Tuning a minibinder against a Streptomyces PqqD family chaperone

The binder covers a set of strands and their adjoining loops on a PqqD family chaperone of lasso peptide biosynthesis from Streptomyces. The strands present a hydrophobic patch, bordered by charged loop residues.

Target sequence: MRLAQSVSTLDTDDGTVLLHERDGKFYQLNATGSEVLSRLLAGERLPDVVSGIAERSGAVRETVHRDVTALIDRLRGAGLVAP

Starting binder, 73 residues: SSRSREEELEELLEELKERLEKLREKLGDDPETYRKLIHWVEILRRLGSGSSDAEDIIEFIIEFIEKKERRLQ

The two are predicted to dock like this:
Amino acid sequence: MRLAQSVSTLDTDDGTVLLHERDGKFYQLNATGSEVLSRLLAGERLPDVVSGIAERSGAVRETVHRDVTALIDRLRGAGLVAP
Amino acid sequence: SSRSREEELEELLEELKERLEKLREKLGDDPETYRKLIHWVEILRRLGSGSSDAEDIIEFIIEFIEKKERRLQ
């Protein structure tokens, strides 16, 4: 997974903000979304990202998987990431 | 006399760019961030005032600037 060509990002204290530079759409991710994005962009596999979040948070793995998948679908649907 | 919305936006964007450049010079603590935010100001200039997200981007930049400017006080 990688950022789409016309997307720029900034890391902040509260998470990550993204700008789609062609249309000026502005997106904000909280700290968990920022971690998911960062790890997937670094080439980590989805199951490993989900397991790491679930272990550190104590959340049910299936719930984390659903939330991470939903986030990825939103980012893809918004044109922010490519496979 | 009153100013057009475009003139008001242009003046604001130039002010934000100048404040970001001053912060980069005086603090030097987030050089990539200042460059990216200045680039985002130029994107807003190119796209104009047509998007509701423009206000969100502007508010984000203003809040960033104000937080950093408190360190100069």

The patch consists of target Leu10, Val17, Leu19 and Phe26, with a turn from Glu21 to Gly24 beside it. The binder meets this surface with its second and third helices and the loop between them. All structures and outcomes here are predictions from a structural model and have not been verified by measurement. Each trial starts from the running best, and its substitutions are carried forward only if they improve on it.

1. L47F is predicted to be unfavorable for binding the target. Binder Leu47, in the second helix, only grazes the target's turn, whereas phenylalanine rests against Arg22, Asp23 and Gly24 there. More contact need not help, and an aromatic ring may be a poor partner for this polar rim.

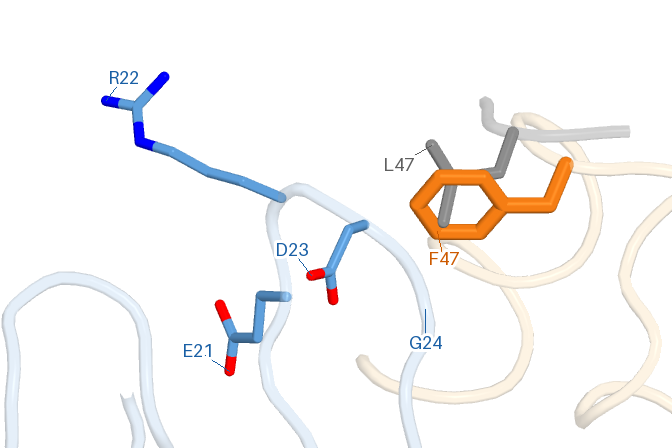
L47F beside target Glu21, Arg22, Asp23 and Gly24, with the old side chain gray, the new one orange and target residues blue. In every panel, a dashed line is a polar contact in that particular model; the text counts only contacts that most of the models share.

2. L47N greatly destabilizes the modelled complex. Asparagine keeps only a faint contact with target Glu21, and binder Ile43 loses target Leu19. The leucine may help organize the neighboring hydrophobic packing in a way that a polar amide cannot.

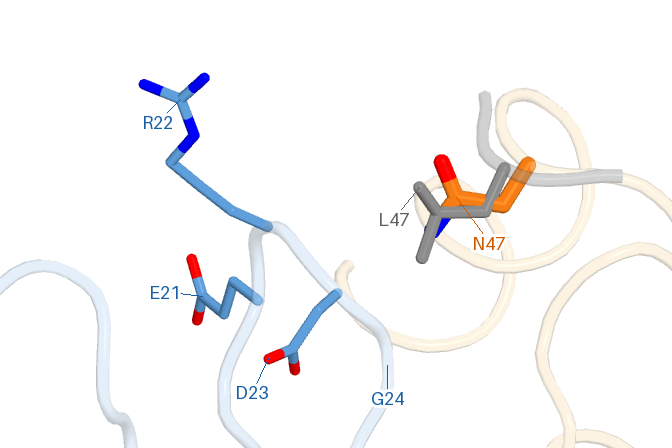
L47N with target Glu21, Arg22, Asp23 and Gly24.

3. The D53Q variant's predicted binding is on par with that of the running best. At this binder loop position, both residues lie against target Lys25 and Phe26 and hydrogen-bond to the Phe26 backbone, so the negative charge appears dispensable.

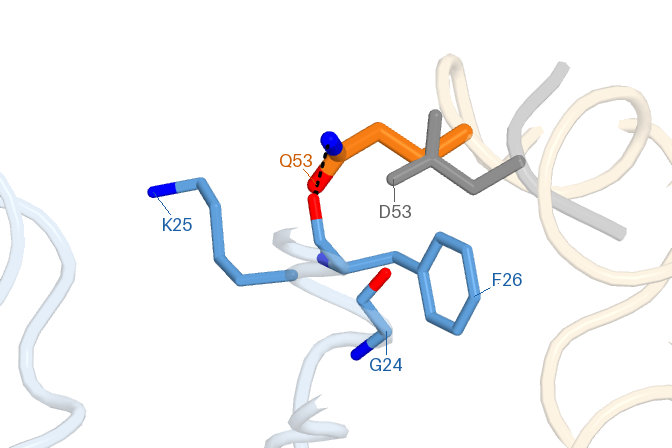
D53Q with target Gly24, Lys25 and Phe26.

4. Under S51A, predicted binding is better. This binder loop residue hardly meets the target in either form, but its neighbor Ser52 gains hydrogen bonds to the backbone of target Asp23 and contact with target Lys25, while binder Ile43 loses target Leu19. Removing the hydroxyl may let the loop settle against the turn. S51A is carried forward.

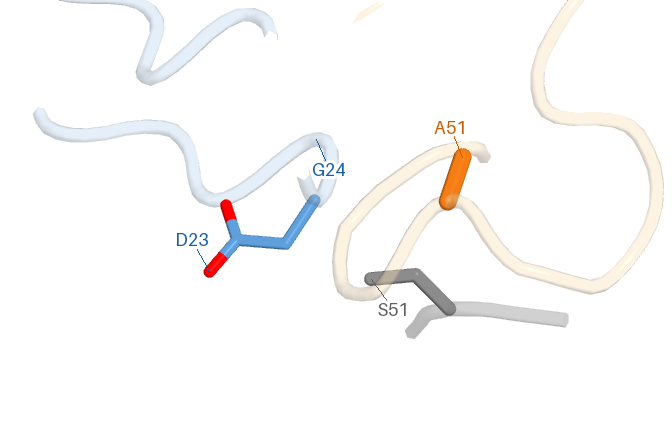
S51A with target Asp23 and Gly24, the old binder laid onto the new pose.

5. D56E has essentially no predicted effect on binding. Binder Asp56, in the third helix, merely brushes target Phe26, and the longer glutamate finds nothing more to engage.

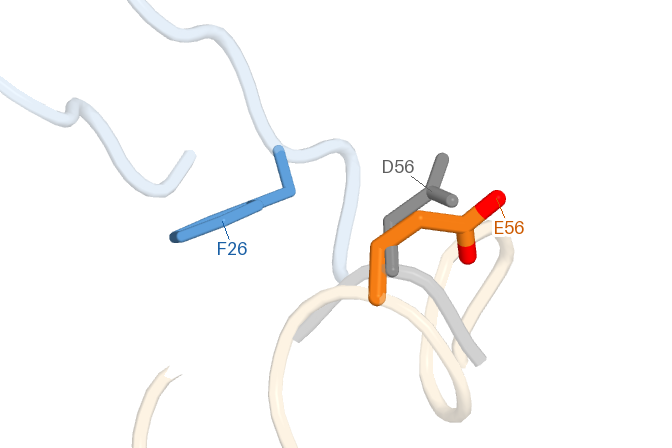
D56E with target Phe26.

6. The computed outcome of I57H is a much less stable complex. Binder Ile57, in the third helix, contacts target Leu19, Gly24 and Phe26, and histidine keeps Leu19 and Phe26. Binder Ile43 regains target Leu19, but binder Ser52 loses target Lys25. Placing a polar ring against hydrophobic side chains is the likely cost.

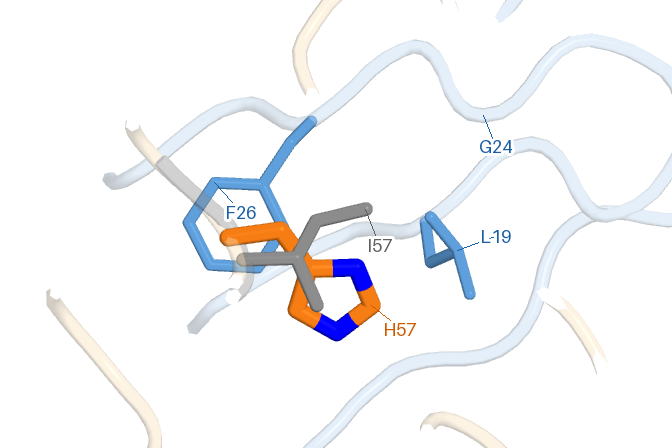
I57H with target Leu19, Gly24 and Phe26.

7. The variant with L37Y and F60Y is predicted to bind far more weakly than the running best. Binder Leu37 and Phe60 both cover target Leu10, and Phe60 also reaches target Thr12, Val17 and Phe26. The variant cannot be placed reliably, so its contacts are unknown. Either tyrosine could be too large or too polar for the patch.

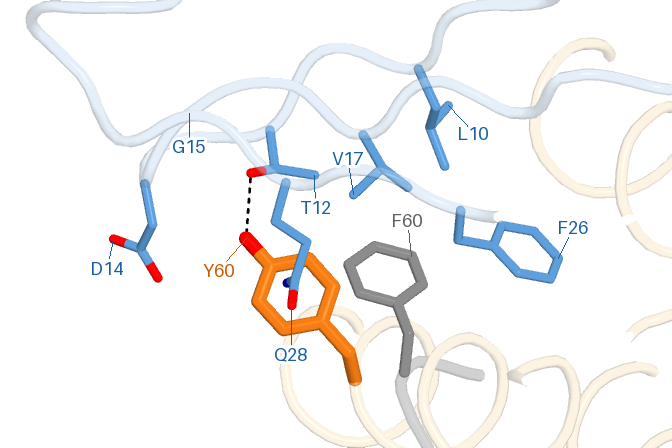
F60Y with target Leu10, Thr12, Asp14, Gly15, Val17, Phe26 and Gln28.

8. Under L27D, modelled binding is unaffected. The position lies in the binder's first helix, where neither residue makes lasting contact with the target, which probably explains why so drastic a chemical change matters so little.

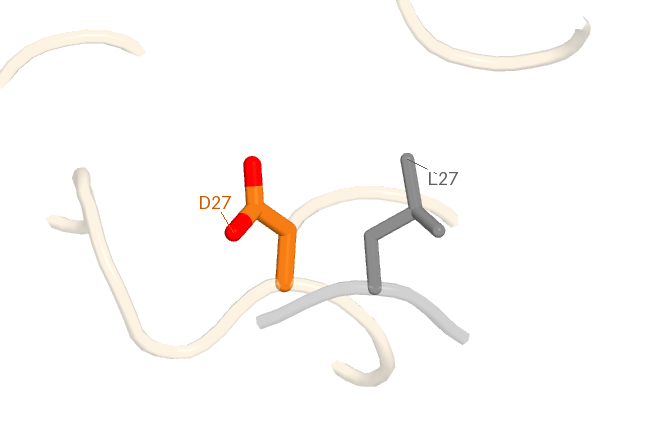
L27D, with no target residue close enough to be drawn.

9. T33S with I57A is predicted to be favorable for binding. In the binder's second helix, Ser33 meets target Leu10 as threonine did. Binder Ala57 keeps target Phe26 but gives up Leu19 and Gly24. Meanwhile binder Trp40 gains target Leu18, binder Ile43 recovers target Leu19, and binder Lys67 forms a salt bridge with target Asp14. Smaller side chains may let the helices seat better, though neither substitution can be credited alone. Both join S51A in the running best.

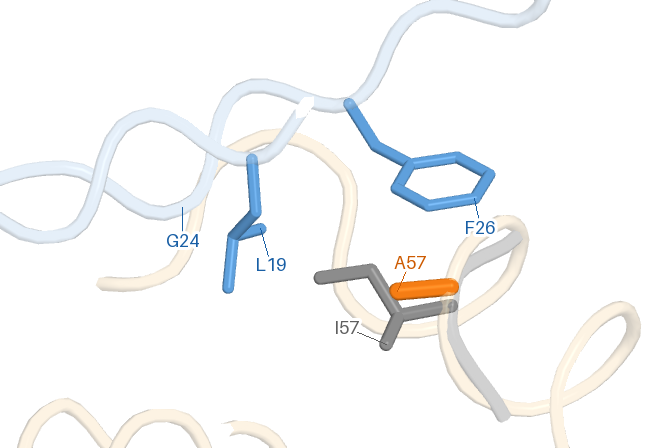
I57A with target Leu19, Gly24 and Phe26.

10. W40Y with A57F strongly destabilizes the predicted complex. Binder Trp40 hydrogen-bonds to target Ser8 and spans Thr9, Leu10, Val17, Leu18, Leu19 and Phe26. Tyrosine loses that bond and touches only Ser8 and Leu19. Binder Phe57 adds target Leu19 and binder Asp56 meets target Phe26, while binder Ser52 loses target Lys25. Losing the broad indole ring is a plausible cause, but Phe57 may contribute.

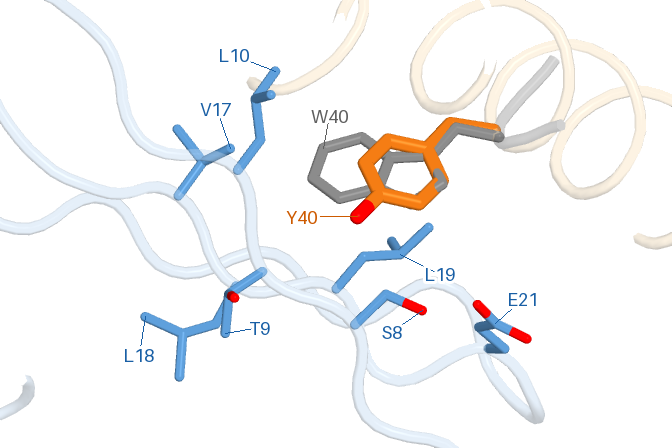
W40Y with target Ser8, Thr9, Leu10, Val17, Leu18, Leu19 and Glu21.

11. For the A57F and F60H variant, expected binding is far weaker than that of the running best. Binder His60 keeps target Phe26 and hydrogen-bonds to Gln28, but leaves Leu10, Thr12 and Val17. Binder Phe57 again reaches target Leu19, while binder Trp40 loses target Leu18 and Phe26. A new polar bond apparently cannot make up for the lost hydrophobic coverage.

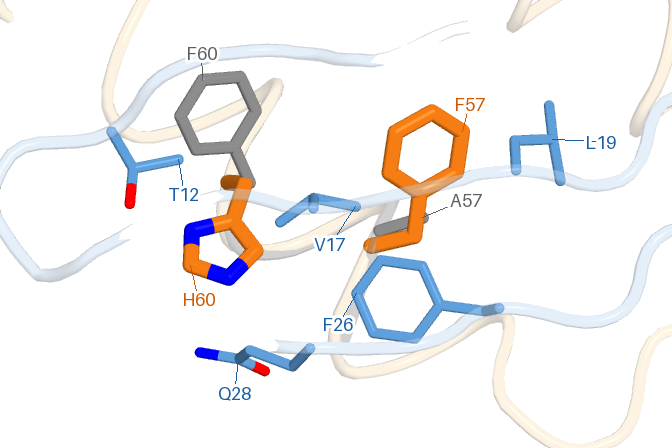
F60H and A57F with target Thr12, Val17, Leu19, Phe26 and Gln28, the old binder laid onto the new pose.

12. Under I43V, computed binding stays about the same. Valine at this second-helix position still reaches target Leu19 and Glu21, so the shorter branched side chain seems sufficient.

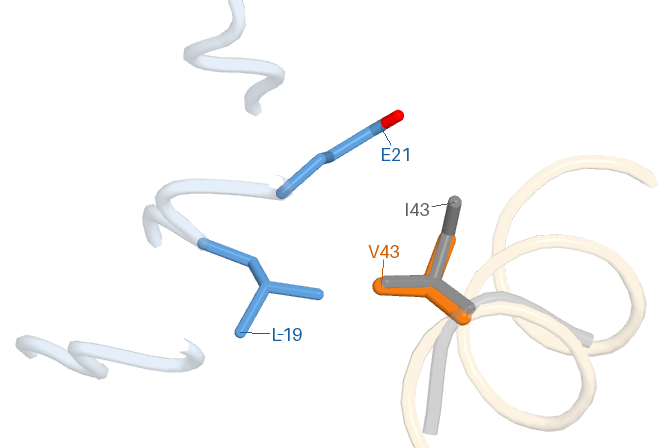
I43V with target Leu19 and Glu21.

13. K36Y with F60L is predicted to be highly unfavorable. Binder Lys36 hydrogen-bonds to the backbone of target Thr9 and lies along Leu10, while binder Phe60 covers much of the patch. The model finds no dependable arrangement for the variant, so contacts cannot show which substitution does the harm.

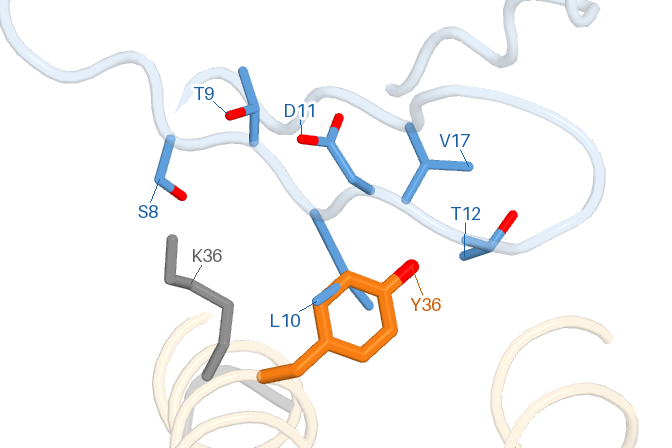
K36Y with target Ser8 through Thr12 and Val17, the variant laid onto the earlier design's pose.

14. The modelled outcome of K36R with L47F is a greatly destabilized complex. Binder Arg36 contacts target Ser8 and Leu10 but lacks lysine's bond to Thr9. Binder Leu47 now rests on target Arg22 and Asp23, and phenylalanine extends this to Glu21 and Gly24. Binder Ser52 loses its hold on target Asp23 and Lys25. The ring may displace the binder loop, though the arginine could share the blame.

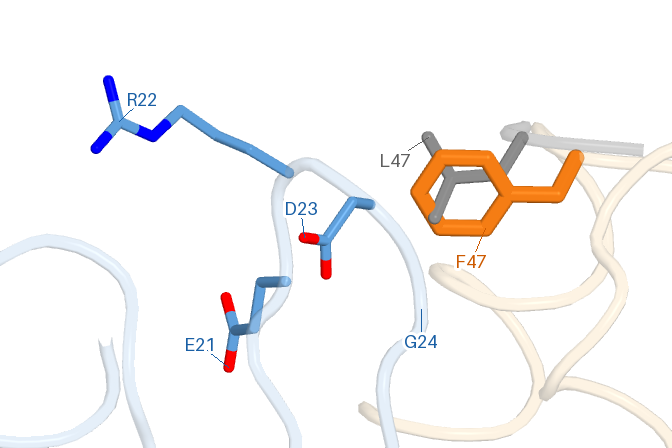
L47F with target Glu21, Arg22, Asp23 and Gly24.

15. The L47W and A51T variant is expected to bind more weakly than the running best. Binder Trp47 trades target Arg22 and Asp23 for Leu19, Glu21 and Gly24, hydrogen-bonding to the Glu21 backbone, and binder Thr51 lacks even alanine's light contact. Binder Ser52 loses its backbone-to-backbone bond with target Asp23, and binder Trp40 loses target Leu18 and Phe26. Added bulk near the turn seems to disturb contacts elsewhere.

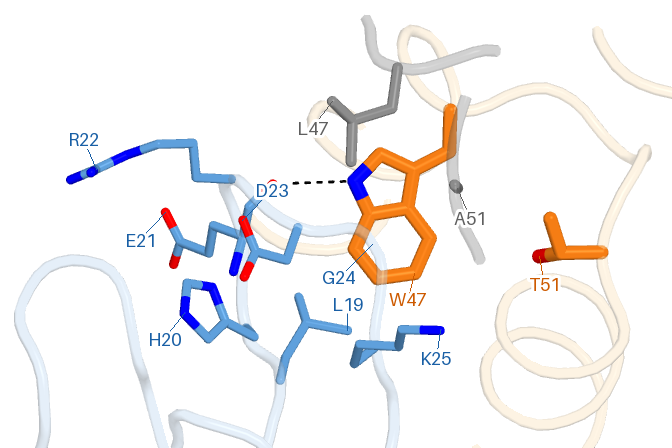
L47W and A51T with target Leu19 through Lys25.

16. Under D56E, now made on the updated running best, predicted binding is again unaffected. Either acidic side chain only skims target Phe26.

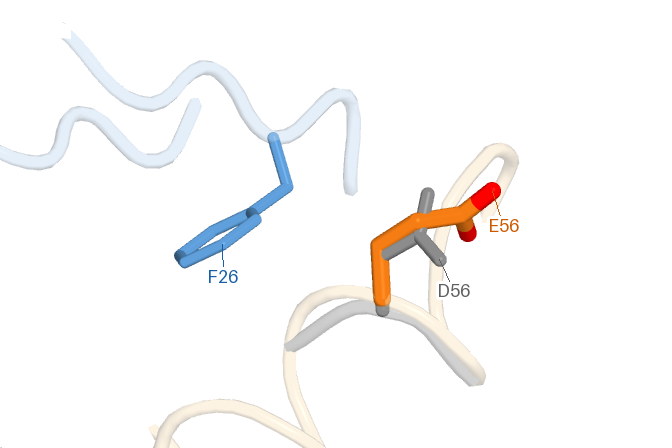
D56E with target Phe26.

17. K36Q with A57F is computed to be unfavorable. Binder Gln36 preserves lysine's contacts with target Thr9 and Leu10. Binder Phe57 adds target Leu19, but binder Trp40 loses target Phe26 while gaining packing against Ser8, and binder Lys67 loses its salt bridge to target Asp14. The new ring may crowd the tryptophan.

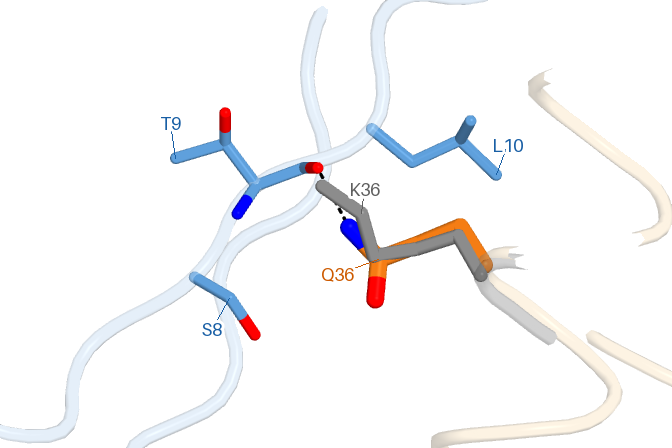
K36Q with target Ser8, Thr9 and Leu10.

18. K36Q alone leaves the predicted stability of the complex about unchanged. Glutamine keeps the backbone bond to target Thr9 and the contact with Leu10, and binder His39 gains packing against target Glu21. This points to A57F as the likely liability in the previous trial.

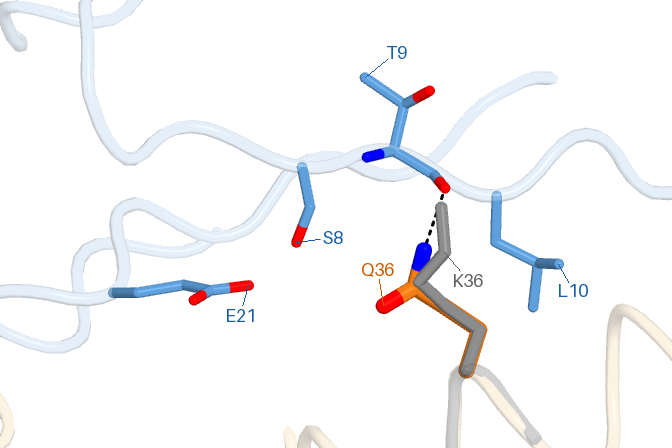
K36Q with target Ser8, Thr9, Leu10 and Glu21.

The best design overall comes from trial 9 and carries T33S, S51A and I57A. It is predicted to bind better than the start, with a confidently modelled interface.

Final binder: SSRSREEELEELLEELKERLEKLREKLGDDPESYRKLIHWVEILRRLGSGASDAEDAIEFIIEFIEKKERRLQ

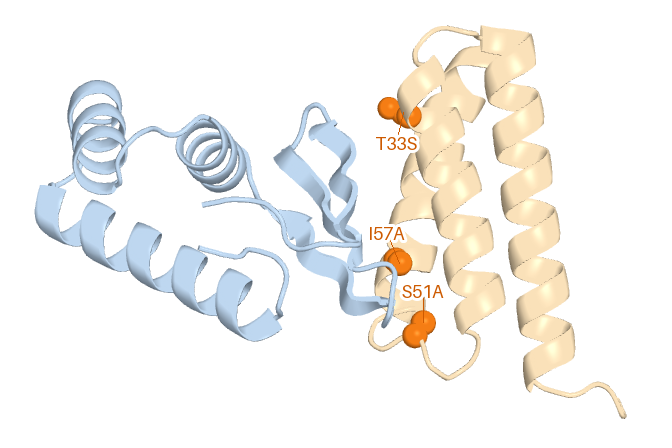
The final complex, with the target pale blue, the binder pale orange and the side chains that differ from the start as orange spheres.

The predictions favor a binder that covers the target's hydrophobic patch with Trp40 and Phe60, supported by aliphatic residues at binder positions 37 and 43. Every variant replacing either aromatic fares far worse, although each also carries another substitution. Around this core, the favored designs hydrogen-bond to the target's backbone: lysine or glutamine at binder position 36 to target Thr9, binder Ser52 to target Asp23, and aspartate or glutamine at binder position 53 to target Phe26.

Elsewhere on the binder, the predictions favor modest size: leucine at 47, alanine at 51, and alanine at 57 together with serine at 33. They argue against rings at 47 or 57 and against asparagine at 47. On this surface, a larger side chain often gains contacts of its own while its neighbors lose theirs, so each substitution is best judged across the whole interface.